# A helical minibinder against Deinococcus RecX

The starting design is a 68-residue minibinder that lays its first two helices against a largely helical surface of the regulatory protein RecX from Deinococcus. Nothing here has been made or assayed: all structures and binding effects are computed.

Target sequence: MPDRPRASRARAPRTDGAARPERIATPEQERERLLLYAFRALGQRALSRHELRERLLRRTEQPDIAEAVLARVQELGYLSDEQVAHSEAARRGVGQHRVRQKLRQRGVEAGVVAQVMAERDPDAEEEDARTLLDRRWDTFQRSGDPVKRAHAFLMRRGYPGALIWRLLREKAAEVPDEVETEEEGF

Starting design: NREERARRRQIELPARIVERAVERGLSSATIERIIDRLAELARSSPDDPARQRRAEETFERQVRKYLG

Backbone model:
């Protein structure tokens, strides 16, 4: 097929940062553009491998270049799903079920999630839940069913059911002890 | 938090250097050499993050001097 149209326009390289009018990028130029994007995105927040992959794929019509950039960024040590998982697991005011859900949404592999969750301090989780409950308790008591409201609130935050019921039992046991003394003066 | 600041610091230097190298029109081979050097520096002092950061900052100044 010798009849391919010839482009007659002059082409000039541009080094001043101006966008090319026809968006003709060599594979090397596309790779550099995606690599710079990846570094900028990672500098703004920690991303999982899955999250960066999805962002790169949305920014090019050449998925092989996006995968090459992703592999390069990972090879350089700028991706760590373990670090992402540890960061999420360290967040306060969020229970373990919510943390697991978030990590799955972010595409962290189940084995990494399980390992990081096993390292989580259950005493810190319990203290966080107790603090949330104590702060909100008066508000819940003004409702018609404070135990139901508190339970729903802590469940929504992702705390384990056994922990929630233990904390609610503690609240029920706060019946005043000085009221039940022998000095009550019947 | 402290870990997020450390992570952000680790990526900011290579991002700035690569950005400037691309803006100045350095060859892909030169950009890859700069990236390889940054990765090497990141591994060279695993037990002394302050020394590692000083080495990276020194390298950045040298690259910046050539870029203007």
């Amino acid at each position: 097929m010798p009849d391919r149209p010839r482009a007659s326009r002059a082409r000039a390289p541009r080094t001043d940062g101006a966008a090319r009018p026809e968006r003709i990028a060599t594979p090397e130029q596309e790779r550099e553009r995606l690599l710079l994007y990846a570094f900028r995105a990672l500098g703004q927040r920690a991303l999982s491998r899955h999250e960066l992959r999805e962002r790169l794929l949305r920014r090019t019509e050449q998925p092989d270049i996006a995968e090459a950039v992703l592999a390069r960024v990972q090879e350089l040590g700028y991706l760590s799903d373990e670090q992402v998982a540890h960061s999420e697991a360290a967040r306060r005011g969020v229970g373990q079920h919510r943390v697991r859900q978030k990590l799955r949404q972010r595409g962290v592999e189940a084995g990494v999630v399980a390992q990081v969750m096993a390292e989580r301090d259950p005493d810190a989780e319990e203290e966080d839940a107790r603090t949330l409950l104590d702060r909100r308790w008066d508000t819940f008591q003004r409702s018609g069913d404070p135990v139901k409201r508190a339970h729903a609130f802590l469940m929504r935050r992702g705390y384990p059911g056994a922990l929630i019921w233990r904390l609610l039992r503690e609240k029920a046991a706060e019946v005043p002890d000085e009221v039940e003394t022998e000095e009550e003066g019947f | 938090n402290r870990e997020e600041r450390a992570r952000r610091r680790q990526i900011e230097l290579p991002a700035r250097i690569v950005e400037r190298a691309v803006e100045r029109g350095l060859s892909s081979a030169t950009i890859e050499r700069i990236i390889d050097r940054l990765a090497e520096l990141a591994r060279s002092s695993p037990d002394d993050p302050a020394r590692q950061r000083r080495a990276e900052e020194t390298f950045e100044r040298q690259v910046r001097k050539y870029l203007g």

On binder helix 1, Ile11, Pro14, Ala15 and Val18 cover a hydrophobic patch around target Phe39 and Tyr78. Binder Arg7 and Arg8 hydrogen-bond to the target's backbone, and Glu19 pairs with target Arg40. On helix 2, Ile35 and Ala39 rest on target Leu76, while Glu32 and Asp36 engage a basic patch formed by target Arg31 and Arg72.

Each variant is made from the running best, initially this design, and compared with it.

## R7H, A15L, V18K and E19Q

Together, R7H, A15L, V18K and E19Q are predicted to weaken binding greatly. The variant cannot be placed reliably, so its contacts are unknown. Binder Ala15 and Val18 originally lie against target Phe39, where extra bulk or a charge may be unwelcome, but no single change can be blamed.

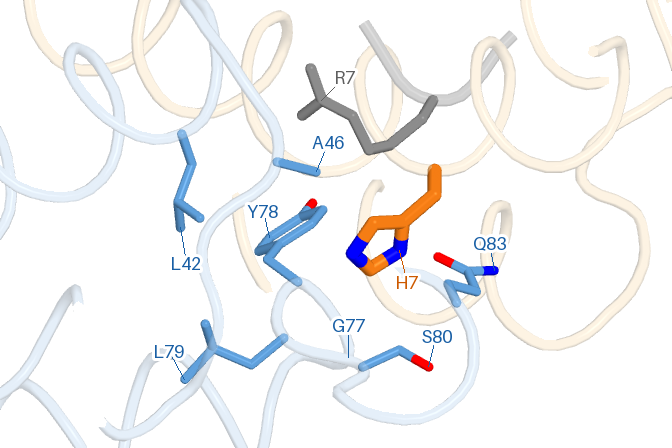
R7H laid onto the earlier pose near target Leu42, Ala46 and Tyr78, with the old side chain gray, the new one orange and target residues blue. These views use one predicted model apiece and draw its polar contacts as dashes; the discussion ignores those that don't recur across predictions.

## I31N

I31N ranks far worse. Binder Ile31 leans on target Glu32, whereas the asparagine variant finds no dependable binding mode. A nonpolar side chain may be needed here to seat helix 2.

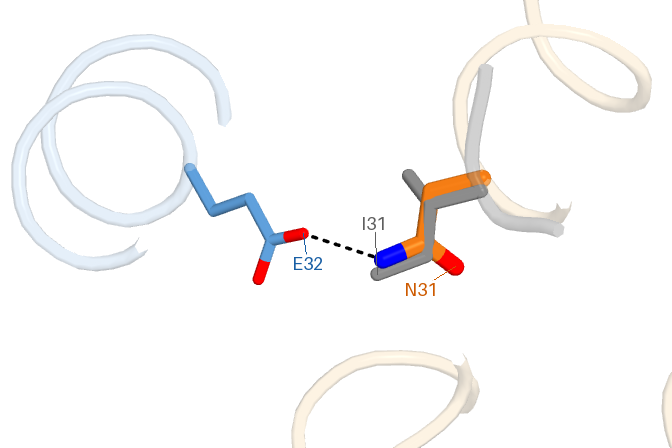
I31N beside target Glu32.

## R8P, I11T, E19K and S28L

The predicted effect of R8P, I11T, E19K and S28L is strongly negative. The modelled complex is too uncertain to interpret. Proline could distort helix 1, and leucine cannot reproduce the side-chain hydrogen bond from binder Ser28 to target Glu32, though neither effect is isolated.

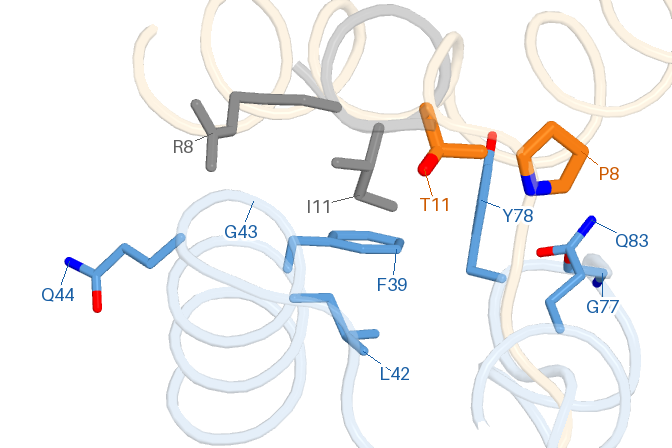
I11T and R8P laid onto the earlier pose near target Phe39, Leu42, Gln44 and Tyr78.

## I35L

I35L is predicted to strengthen binding and gives a new running best. Binder Ile35 touches target Leu76; leucine keeps that contact and also reaches target Phe39. Moving the branch away from the backbone may improve the fit, and leucine is also generally more comfortable in a helix.

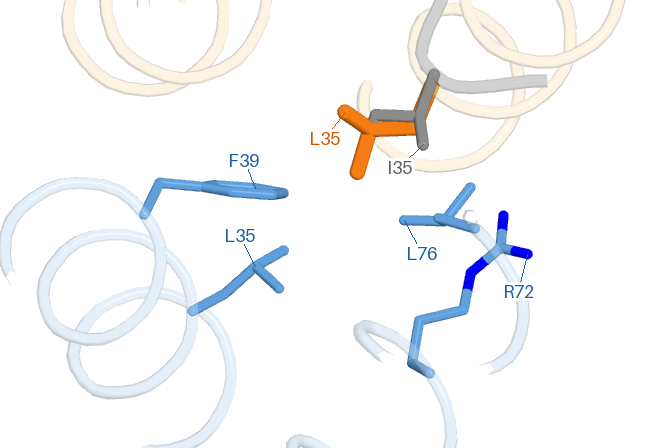
I35L among target Leu35, Phe39, Arg72 and Leu76.

## R8L

With R8L, the design is predicted to bind much worse. In the running best, Arg8 only grazes target Gly43 and Gln44, yet the leucine variant has no trustworthy placement. Such faint contacts do not explain so large a loss.

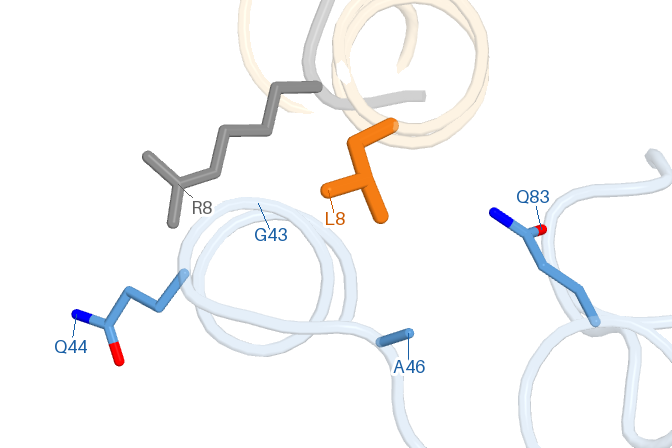
R8L laid onto the earlier pose near target Gly43 and Gln44.

## I31L

I31L ranks better and is carried forward. Leucine lies against target Glu32 as isoleucine does, while binder Leu35 loses its contact with target Phe39. The contacts leave the gain unexplained, but the contrast with asparagine suggests that position 31 prefers a nonpolar, helix-favoring residue.

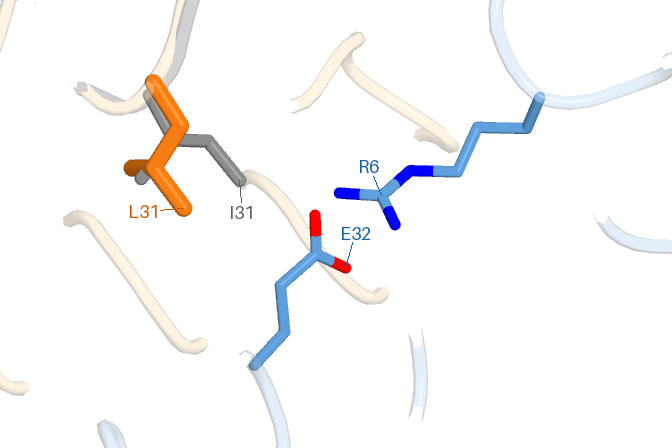
I31L with target Arg6 and Glu32.

## R7H and P14M

The pair R7H and P14M is predicted to improve binding, and both changes are kept. Binder Arg7 hydrogen-bonds to the backbone of target Leu42 and touches Ala46; histidine settles on target Tyr78 instead. Met14, like the proline it replaces, contacts target Phe39 and Tyr78.

The binder also shifts, bringing its Arg8, Val18 and Val22 against target Gly43, Leu35 and Glu32, respectively. A backbone hydrogen bond between binder Leu26 and target Arg6 disappears. Removing a proline may relax helix 1, and flexible methionine suits aromatic neighbors, but the gain belongs to the pair.

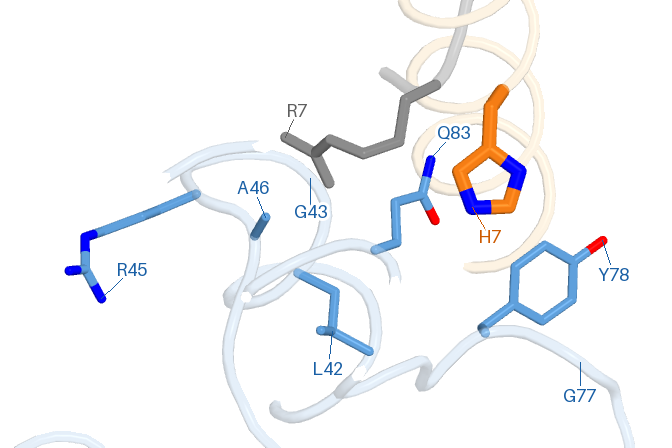
R7H near target Leu42, Ala46 and Tyr78.

## E19K

E19K leaves predicted binding about the same and is not adopted. Both side chains lie on target Leu36, but the salt bridge to target Arg40 gives way to neighboring positive charges. Tolerance of this reversal suggests that the bridge contributes little, as is common for ion pairs exposed to water.

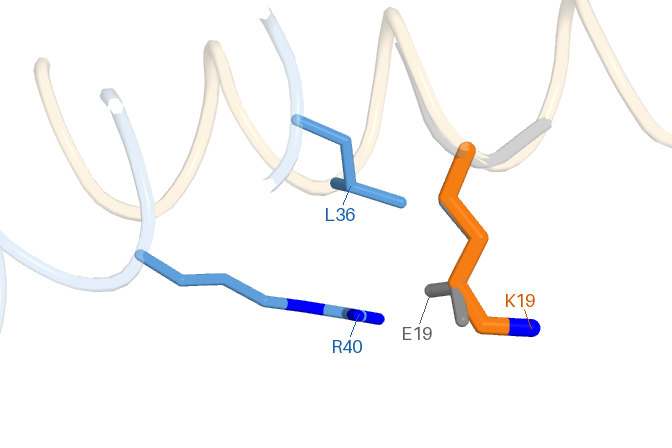
E19K beside target Leu36 and Arg40.

## Q10F and Q62R

Combining Q10F with Q62R is predicted to impair binding severely. Beforehand, binder Gln10 just brushes target Tyr78, and Gln62 on helix 3 has no persistent target partner. Afterward no credible complex emerges, so the contacts offer no explanation.

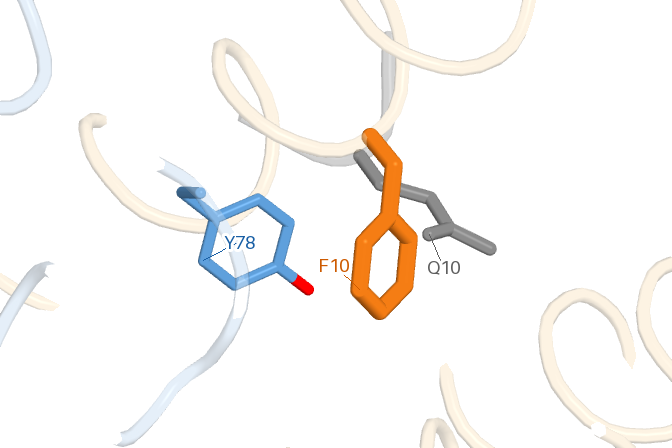
Q10F beside target Tyr78.

## H7R

The reversion H7R ranks about level, so His7 stays. Arginine preserves the contact with target Tyr78 and adds a hydrogen bond to the backbone of target Gly77, without evident benefit. By inference, P14M is the likelier source of the earlier paired gain.

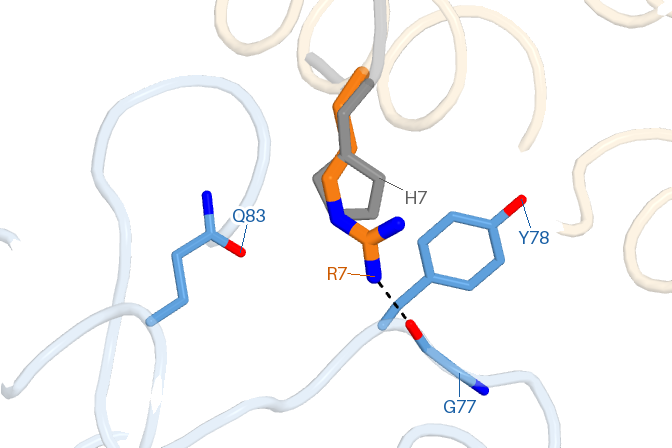
H7R near target Gly77, Tyr78 and Gln83.

## E4L, E12D, E19M and E32Y

The variant carrying E4L, E12D, E19M and E32Y ranks far worse. Its position on the target is unresolved. Binder Glu4 and Glu12 have only marginal contacts to lose, but Glu32 forms salt bridges with target Arg31 and Arg72, which tyrosine cannot replace. That loss is a plausible cause, although the accompanying changes may contribute.

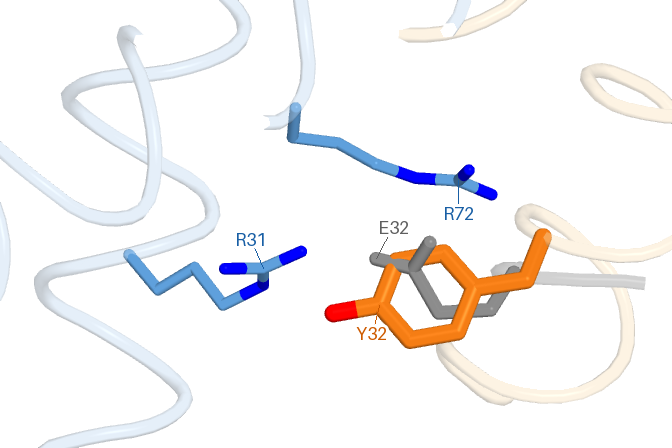
E32Y laid onto the earlier pose beside target Arg31 and Arg72.

## I11Y and A39K

I11Y with A39K is predicted to weaken binding sharply. Binder Ile11 nestles among target Phe39, Leu42, Gly43 and Tyr78; tyrosine retains only Tyr78, touching it and hydrogen-bonding to its backbone. Binder Lys39 meets target Leu76 as alanine does.

The binder moves: its His7 trades target Tyr78 for Gln83, its Ser28 engages target Glu32, and its Arg8 and Val18 come away from target Gly43 and Leu35. The ring at position 11 may be too large for its niche, though lysine could share responsibility.

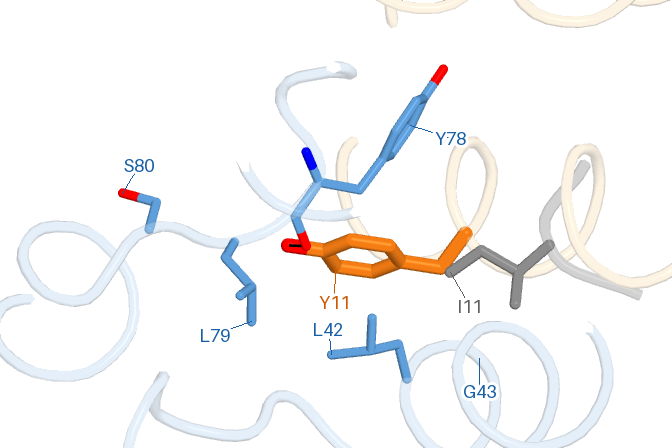
I11Y near target Leu42, Gly43 and Tyr78, with the old binder laid onto the new pose.

## R8K

The predicted effect of R8K is neutral, and Arg8 remains. Arginine now rests on target Gly43 and hydrogen-bonds to the backbones of Leu42 and Gly43, whereas lysine merely skims Gly43 and Gln44. Since lysine is tolerated and leucine is not, charge or polarity probably matters more than those bonds.

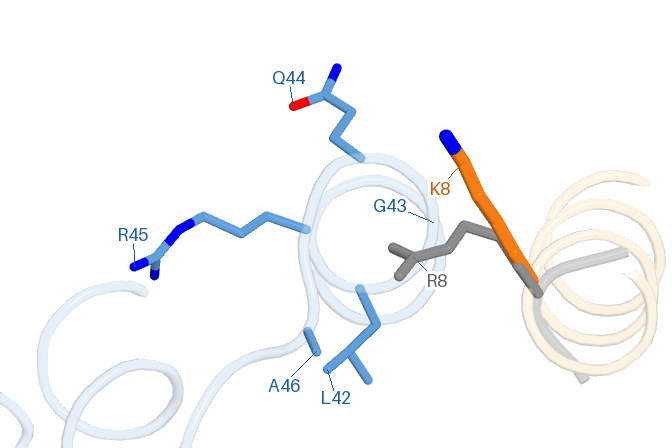
R8K near target Leu42, Gly43 and Gln44.

## H7L, I11A, E32D and I34R

With H7L, I11A, E32D and I34R, the design is predicted to bind better and becomes the running best. Binder Leu7 takes over histidine's contact with target Tyr78, while Ala11 keeps only target Leu42 among isoleucine's partners. Binder Asp32 preserves the salt bridges to target Arg31 and Arg72, and position 34 makes no lasting target contact before or after.

Elsewhere, binder Glu4 gains a contact with target Ala46 and a hydrogen bond to Ser87, and binder Gln10 now hydrogen-bonds to target Tyr78. A smaller residue 11 may let these neighbors approach, but the individual contributions cannot be separated.

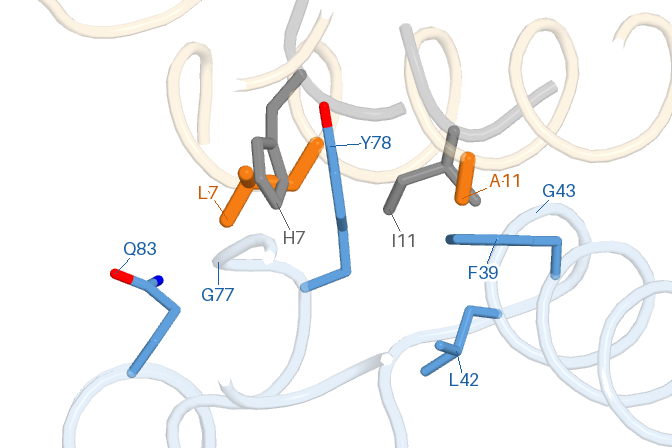
I11A and H7L near target Phe39, Leu42 and Tyr78.

## D36E

D36E makes no appreciable difference to predicted binding, so Asp36 is retained. Either acid pairs with target Arg72, although in the variant binder Asp32 loses its backbone hydrogen bond with that arginine. Side-chain length appears unimportant between these two acids.

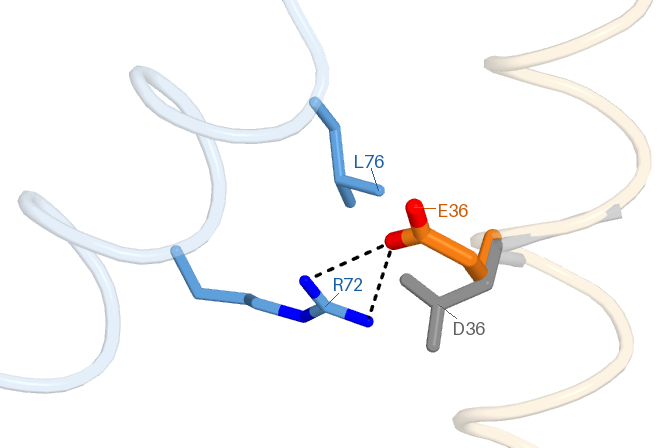
D36E beside target Arg72 and Leu76.

## L7K

L7K ranks about the same and is not carried forward. Lysine lies on target Tyr78, as leucine does, and adds a hydrogen bond to the backbone of target Gly77. Its hydrocarbon stem presumably offers the ring a comparable surface.

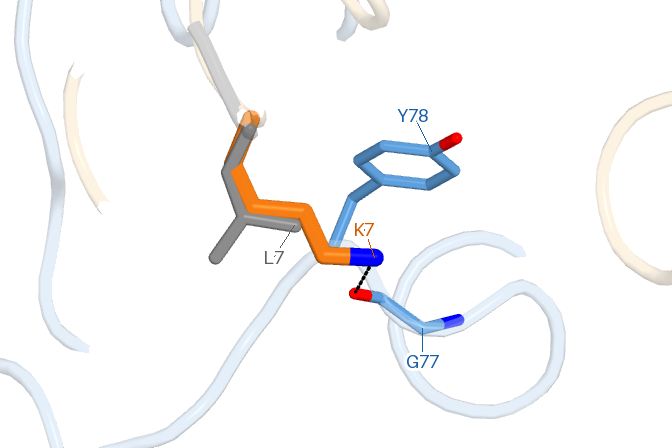
L7K beside target Gly77 and Tyr78.

## The resulting design

The overall best is the variant that introduces H7L, I11A, E32D and I34R. Relative to the start it carries R7L, I11A, P14M, I31L, E32D, I34R and I35L. It ranks far better than the starting design, and its interface is predicted with confidence.

Final sequence: NREERALRRQAELMARIVERAVERGLSSATLDRRLDRLAELARSSPDDPARQRRAEETFERQVRKYLG

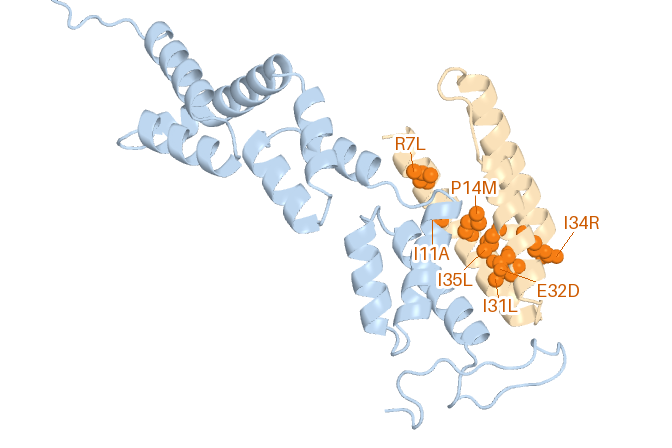
The whole final complex, with the target pale blue, the binder pale orange and side chains that differ from the start as orange spheres.

## What RecX wants from a binder

The predictions favor a nonpolar face on helix 1, with binder Met14, Ala15 and Val18 around target Phe39 and a small or aliphatic residue at position 11. Binder position 7 can cover target Tyr78 with varied side chains, while position 8 does well with arginine or lysine. The charge at position 19 seems to matter little.

On helix 2, they favor leucines at 31 and 35, with binder Leu35 and Ala39 against target Leu76. Acids at binder positions 32 and 36 complement the patch at target Arg31 and Arg72, and either length is accommodated.

The clearest predicted liabilities are leucine at 8 and asparagine at 31. Proline at 8, aromatic rings at 10, 11 or 32, and lysine at 18 or 39 also warrant caution, although each appears only alongside other changes.